The target was a GIY-YIG nuclease family protein from Streptomyces.

Target sequence: MGDRVAGGNFHDRADEPALLYVIRHEGLAALKVGVVGAASREVRLRAHARQGWVTEMVTEFETGRQALQAERAVLGFLRECGATDRLPQREMPQGGYTETVAHADLVDLDGDLLAAIAQAAGRIIRRAHSPLHQWTRNYLAAGEAALDLIDEGHKALARKRLQTLLELGEEMVRHLGPREPQETPASV

Starting minibinder sequence: MSEEEKKKQRELYRRFFELIANRGLIFTELLEIAKKRPEHREEIIKLMRKQKKSMEELVEEISKNDPELKEIFSAQLKEFFKFYLPGE

The two are predicted to dock like this:
């Protein structure tokens, strides 16, 4: 089971158990998110350790397909926190530099929190058929329809569709989002 | 706008919709984590603020070429973060 960046025979093992892992390199000031087949765990993580990477978390998925989806979710989350910087290829000649995060504000995230983020992504992937995911798909489909109207030059119609999209987003949050006990009188 | 500029603008809109949709899934889980493990609450809020700032910058970029849509995108962003970052 190889690194997802390299491709190769992982596609043939997408239905087999696999792991998502998050590792940290202090000297390079970087994080890496990766996947590996469950049977290759020891070899892969030891190889990273010989290169100076410390394992922050590992979590199992029933399939490599799920592990890949979780990898994308974790990387996407970090990228949208501002983590567009990654290691240059020369600092990871063995490969995998595209799955790294080198942003100064993010490389120092607590390892337990990183594990919690990755585990949250994993739980989301494992429950992909929930009503919240269905709302998400509906929201995206409505967005694409509005974009088609913009491309066709129907801006007035597109504006009306975008207003409807706002209402869909509000409905998603109101009915399918968290019930946050945030503002208790005792604490903030 | 040129065809290339229209394509770039469409990608900005799509990125906004994808961020709203996908972040609701993760942010909901992160709030559950913050509730169960209070030692992570402050850092989780900080991460959400970073993403809010990134999305606000995206709305400003969208607005450069479509200022008439700014209020709609800003309202969506405000409603989204009302539940995840209350009081902001």
């Amino acid at each position: 089971m190889g690194d997802r960046v390299a491709g190769g025979n992982f596609h043939d093992r997408a239905d087999e158990p696999a792991l998502l892992y998050v590792i940290r390199h202090e000297g390079l000031a970087a994080l890496k998110v990766g996947v590996v087949g469950a049977a290759s765990r020891e070899v892969r993580l030891r190889a990273h350790a010989r290169q100076g990477w410390v394992t922050e978390m590992v979590t199992e998925f029933e399939t490599g397909r799920q592990a890949l989806q979780a990898e994308r979710a974790v990387l996407g989350f970090l990228r949208e926190c501002g983590a567009t910087d990654r290691l240059p290829q020369r600092e990871m000649p063995q490969g995998g530099y595209t799955e790294t995060v080198a942003h100064a504000d993010l490389v120092d995230l607590d390892g337990d929190l990183l594990a919690a983020i990755a585990q949250a992504a994993g739980r989301i992937i494992r429950r992909a058929h929930s009503p919240l995911h269905q709302w998400t798909r509906n929201y995206l489909a409505a967005g694409e329809a509005a974009l088609d109207l913009i491309d066709e030059g129907h801006k007035a119609l597109a504006r009306k569709r975008l207003q409807t999209l706002l209402e869909l987003g509000e409905e998603m949050v109101r009915h399918l989002g968290p019930r946050e006990p945030q503002e208790t009188p005792a604490s903030v | 706008m040129s065809e290339e500029e229209k394509k770039k603008q469409r990608e900005l809109y799509r990125r906004f919709f994808e961020l709203i949709a996908n972040r609701g899934l993760i942010f909901t889980e992160l709030l559950e984590i913050a509730k169960k493990r209070p030692e992570h609450r402050e850092e989780i809020i900080k991460l959400m603020r970073k993403q809010k700032k990134s999305m606000e910058e995206l709305v400003e970029e969208i607005s450069k070429n479509d200022p008439e849509l700014k209020e709609i995108f800003s309202a969506q962003l405000k409603e989204f973060f009302k539940f995840y970052l209350p009081g902001e």

All structures and binding effects were computed predictions rather than measurements.

In the first trial, Leu25Glu in binder helix 1 scored about the same as the starting design, which remained the parent sequence. Leucine had packed against target Ile124, Leu132 and His133. Glutamate kept Ile124 and formed salt bridges with target Arg123 and Arg127, which may have offset the lost packing.

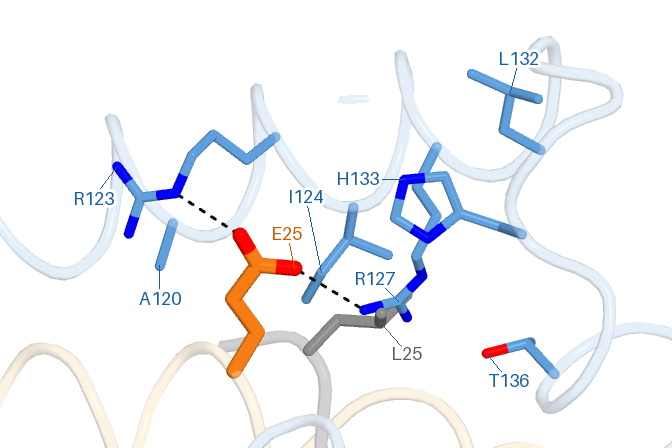
Leu25Glu is shown with the old side chain gray, the new one orange and target residues blue, including Arg123, Ile124 and Arg127. Only one of the repeated predictions is pictured each time, with dashes for its possible hydrogen bonds; the discussion ignores those that don't recur across predictions.

Glu68Val, in helix 3, left the score essentially unchanged and was not kept. A salt bridge to target Lys155 became a packing contact, and a backbone hydrogen bond to target Arg159 disappeared, suggesting that these polar links were replaceable.

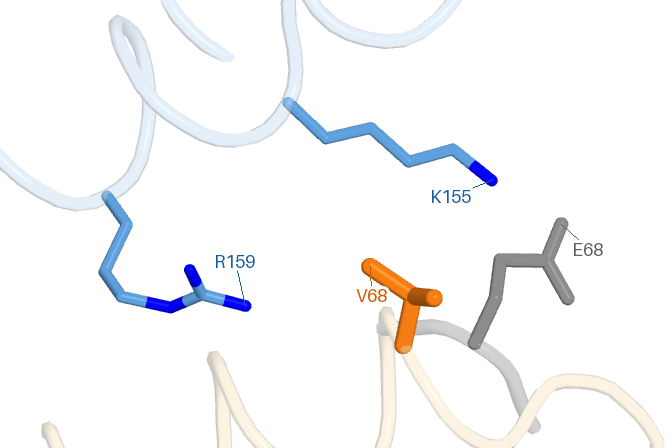
Glu68Val is shown near target Lys155 and Arg159, with the old binder overlaid on the new pose.

Tyr13Trp/Ala21Val/Phe83Val was inferior by the score and was discarded. Binder Trp13 still lay against target Leu147 and Ile150, and binder Val83 against target Val173. Position 21 switched from target Thr136 and Leu140 to Tyr139 and Met172. The branched valine may have reseated helix 1, but its effect was not isolated.

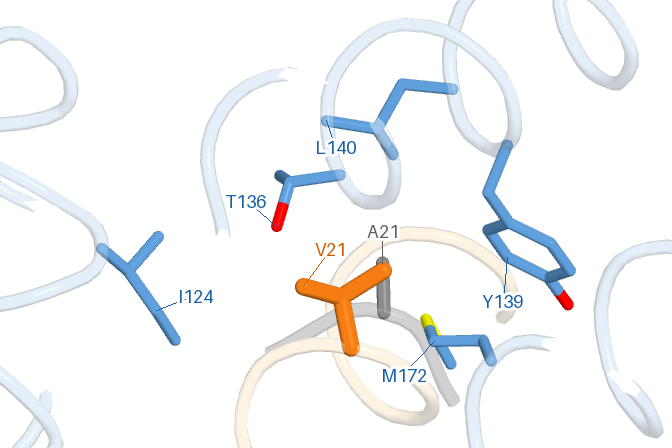
Ala21Val is shown among target Thr136, Tyr139, Leu140 and Met172.

Phe27Trp/Lys50His/Phe73Leu gave a variant inferior to the parent sequence. Binder Trp27 preserved the contact with target Phe77, while binder His50 kept target Cys81 but lost the salt bridge to Asp105. Position 73 gave up a marginal contact with target Leu162. Any of the three replacements could have contributed.

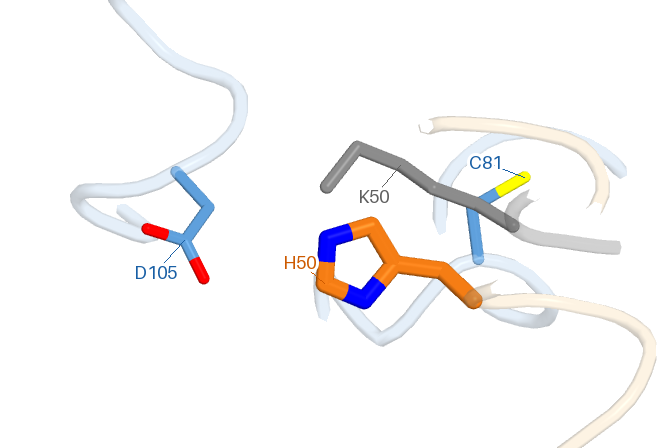
Lys50His is shown beside target Cys81 and Asp105.

With Ile72Gln, the score was comparable and the parent sequence stood. Glutamine in this helix 3 position still reached target Leu162 but no longer rested on Arg159, a contact that apparently mattered little.

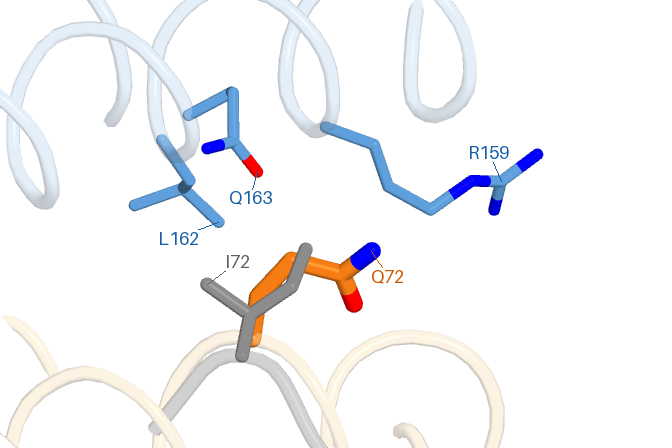
Ile72Gln is shown with target Arg159, Leu162 and Gln163.

Glu43Ser, in helix 2, was superior by the score and was carried forward. Glutamate had lain against target Leu109 and Leu113, whereas serine hydrogen-bonded to the backbone of Asp108 in a target loop. Binder Lys46 gained a salt bridge to that aspartate and binder His40 a hydrogen bond to target Asp112, although binder Lys50 lost its salt bridge. A small, neutral side chain plausibly suited this acidic stretch better than another carboxylate.

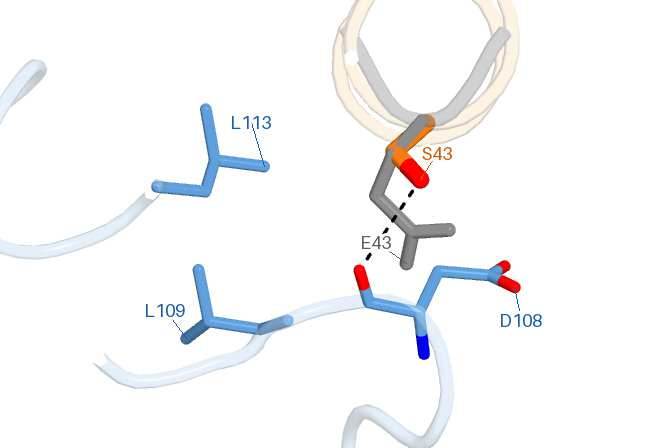
Glu43Ser is shown near target Asp108, Leu109 and Leu113.

Phe83Lys was far inferior to the new parent sequence. The helix 3 phenylalanine had packed against target Val173; lysine lost that contact and sat near target Arg174. Exchanging hydrophobic packing for charge repulsion probably accounted for the drop.

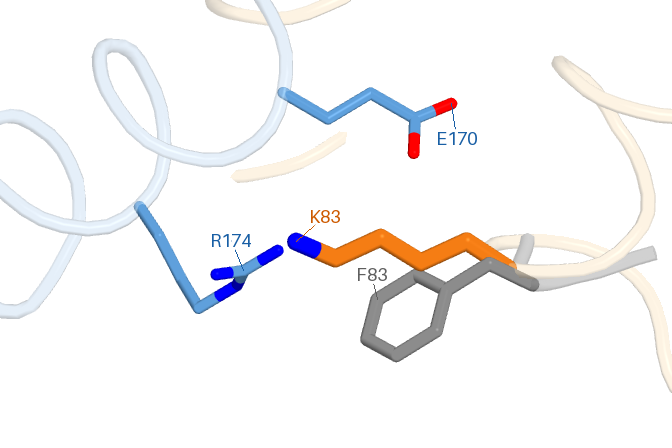
Phe83Lys is shown near target Glu170 and Arg174, with the old binder overlaid on the new pose.

The Glu71Tyr trial produced no appreciable change, and the replacement was not retained. Glutamate had only grazed target Arg159, and tyrosine found no lasting partner, consistent with a peripheral position on helix 3.

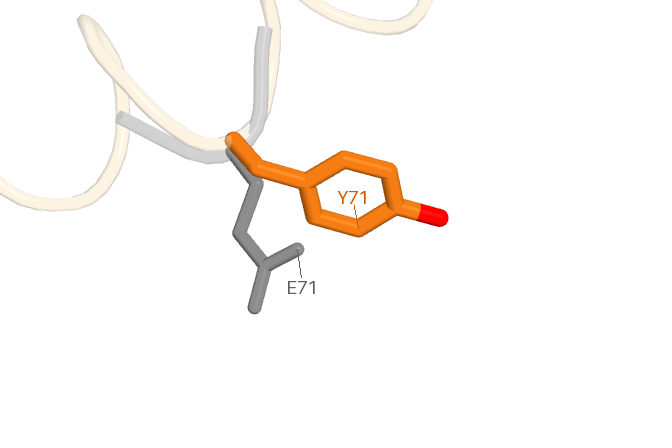
Glu71Tyr is shown with the old binder overlaid on the new pose and no target residue near enough to draw.

Phe17Met, in helix 1, scored on a par with the parent sequence and was not adopted. Methionine maintained packing with target Tyr139, Gly143 and Leu147 but not Leu162 or Leu165. A flexible hydrophobic chain seemed an adequate substitute for the ring.

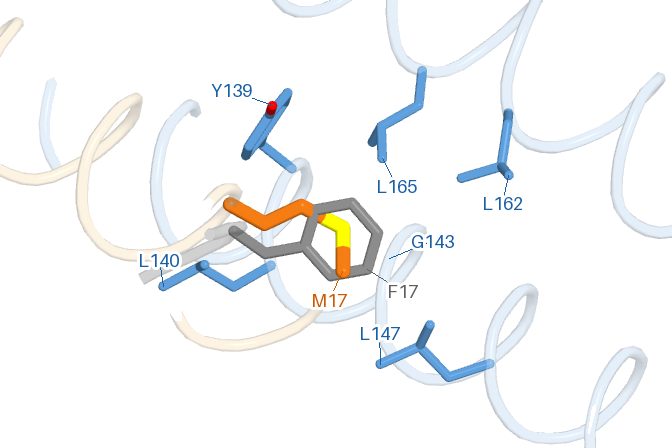
Phe17Met is shown among target Tyr139, Gly143, Leu147, Leu162 and Leu165.

Arg10Met/Leu19Tyr/Ser43Lys was greatly inferior by the score. Binder Met10 still touched target Leu147 but lacked arginine's salt bridges to Glu144, Asp148 and Asp151. Binder Tyr19 gained contact with target Glu80, and binder Lys43 traded the hydrogen bond to target Asp108 for a salt bridge with Asp110 and packing against Leu113. Lost charge pairing at position 10 was a plausible cause, though inseparable from the other replacements.

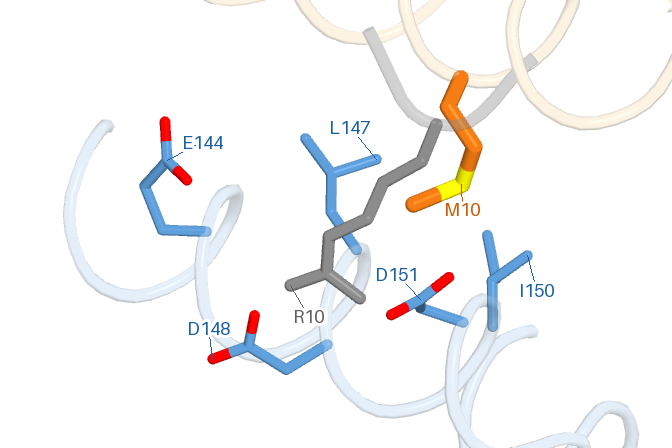
Arg10Met is shown facing target Glu144, Leu147, Asp148 and Asp151.

Leu19Tyr/Arg23Met/Arg37Asn also proved far inferior, leaving the parent sequence in place. Tyrosine again met target Glu80, but binder Met23 lost the packing against target Phe77, and binder Asn37, in a loop, lost the salt bridge to target Asp112. Either arginine may have mattered, but the tyrosine, shared with the preceding trial, could not be excluded.

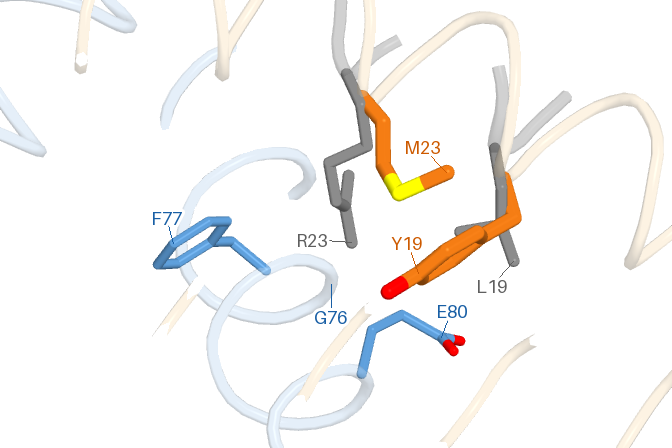
Arg23Met and Leu19Tyr are shown near target Gly76, Phe77 and Glu80.

Arg10Lys was roughly equivalent by the score, and arginine was retained. Lysine kept the packing against target Leu147 and the salt bridge to Asp148, but not those to Glu144 and Asp151. A positive charge thus appeared sufficient at this acidic patch without arginine's wider network.

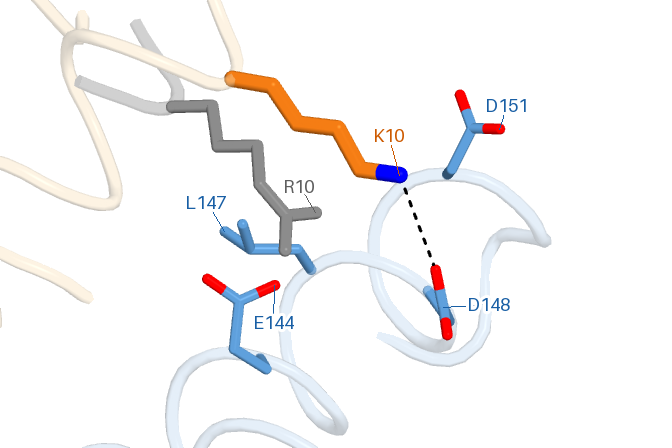
Arg10Lys is shown with target Glu144, Leu147, Asp148 and Asp151.

Phe83Asp yielded an inferior score and was set aside. Aspartate lost the contact with target Val173 and only brushed Pro178. Because both charges were unfavorable here, loss of hydrophobic packing was the likely common cause.

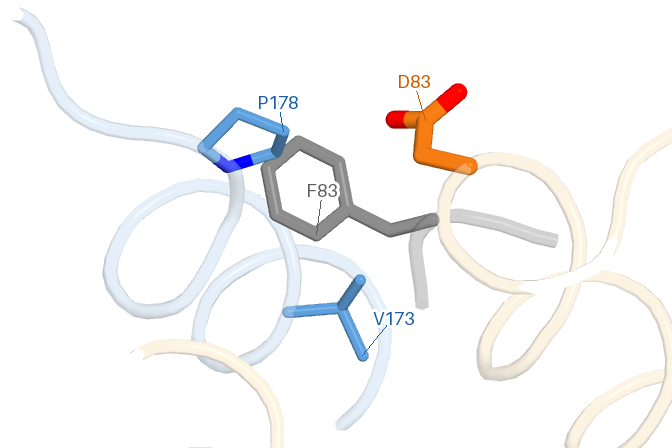
Phe83Asp is shown beside target Val173 and Pro178.

Ile26Leu, in helix 1, was superior to the parent sequence and was incorporated. Both isomers packed against target Phe77 and Ile124. Elsewhere, binder Leu25 shifted from target Leu132 to Leu176, and binder Ser43 lost its hydrogen bond. Leucine's shape may have fitted better, but the contacts did not explain the gain.

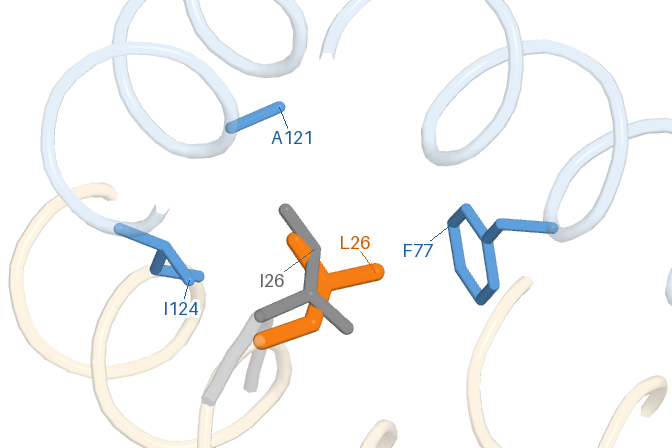
Ile26Leu is shown with target Phe77, Ala121 and Ile124.

Gly24Thr/Gln76Ile/Tyr84Phe was superior by the score and became the parent sequence. Where glycine had scarcely reached the target, binder Thr24 packed against target Leu132, Trp135 and Met172. Binder Ile76 kept target Leu166 and added Leu165, while position 84 lost contact with target Val173. Fuller coverage of nonpolar surface probably helped, although no single replacement could be credited.

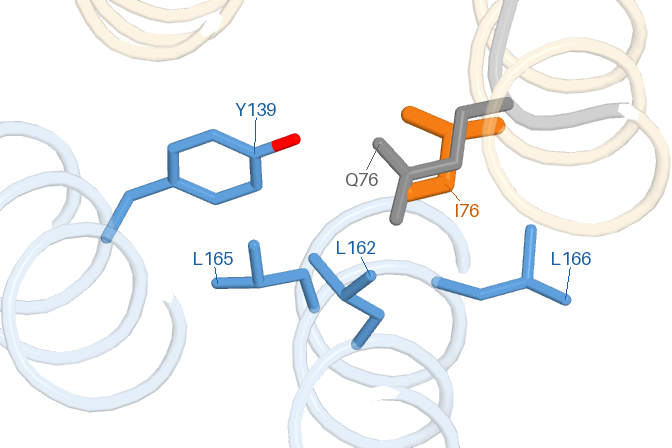
Gln76Ile is shown among target Tyr139, Leu162, Leu165 and Leu166.

Arg23Ile was inferior to that parent sequence and was rejected. Arginine had lain against target Phe77, whereas isoleucine, like methionine earlier, made no stable contact. Arginine's reach or its flat, charged end may have suited the aromatic ring in a way that hydrophobicity alone did not.

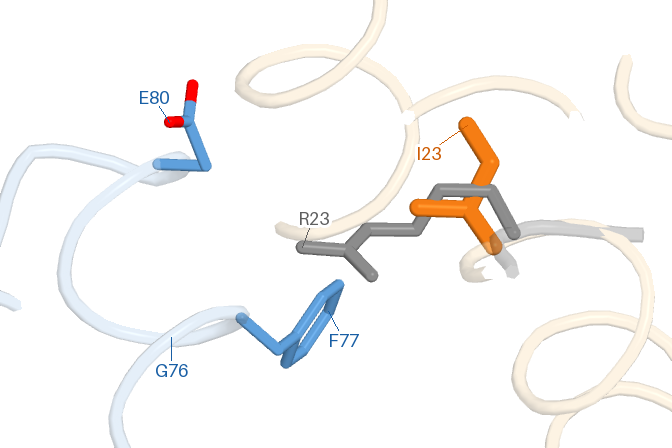
Arg23Ile is shown near target Gly76, Phe77 and Glu80.

The best design overall carried Gly24Thr/Ile26Leu/Glu43Ser/Gln76Ile/Tyr84Phe. It was far superior to the starting design by the score, and its interface was predicted with confidence.

Final sequence: MSEEEKKKQRELYRRFFELIANRTLLFTELLEIAKKRPEHRESIIKLMRKQKKSMEELVEEISKNDPELKEIFSAILKEFFKFFLPGE

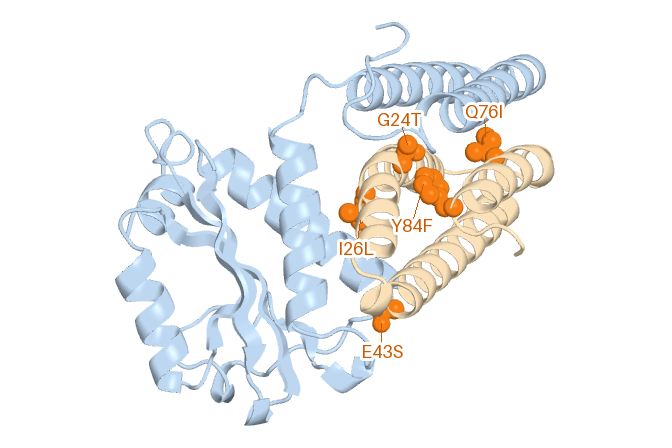
The final complex is shown with the target pale blue, the binder pale orange and side chains that differ from the start as orange spheres.

Overall, the predictions favored a binder that covered the target's nonpolar helical surfaces. On helix 1, this meant phenylalanine or methionine at position 17 against target Tyr139 and Leu147, leucine at 26 against target Phe77 and Ile124, and arginine at 23 beside the same Phe77. On helix 3, it meant phenylalanine at 83 against target Val173. Binder Thr24 and Ile76 extended the packing, but were supported only as a set with Phe84. Near the target's acidic patches, the predictions favored a small, neutral serine at 43 and accepted either arginine or lysine at 10. They disfavored a charge of either sign at 83, isoleucine at 23, and the combinations that introduced tyrosine at 19 while removing interface arginines.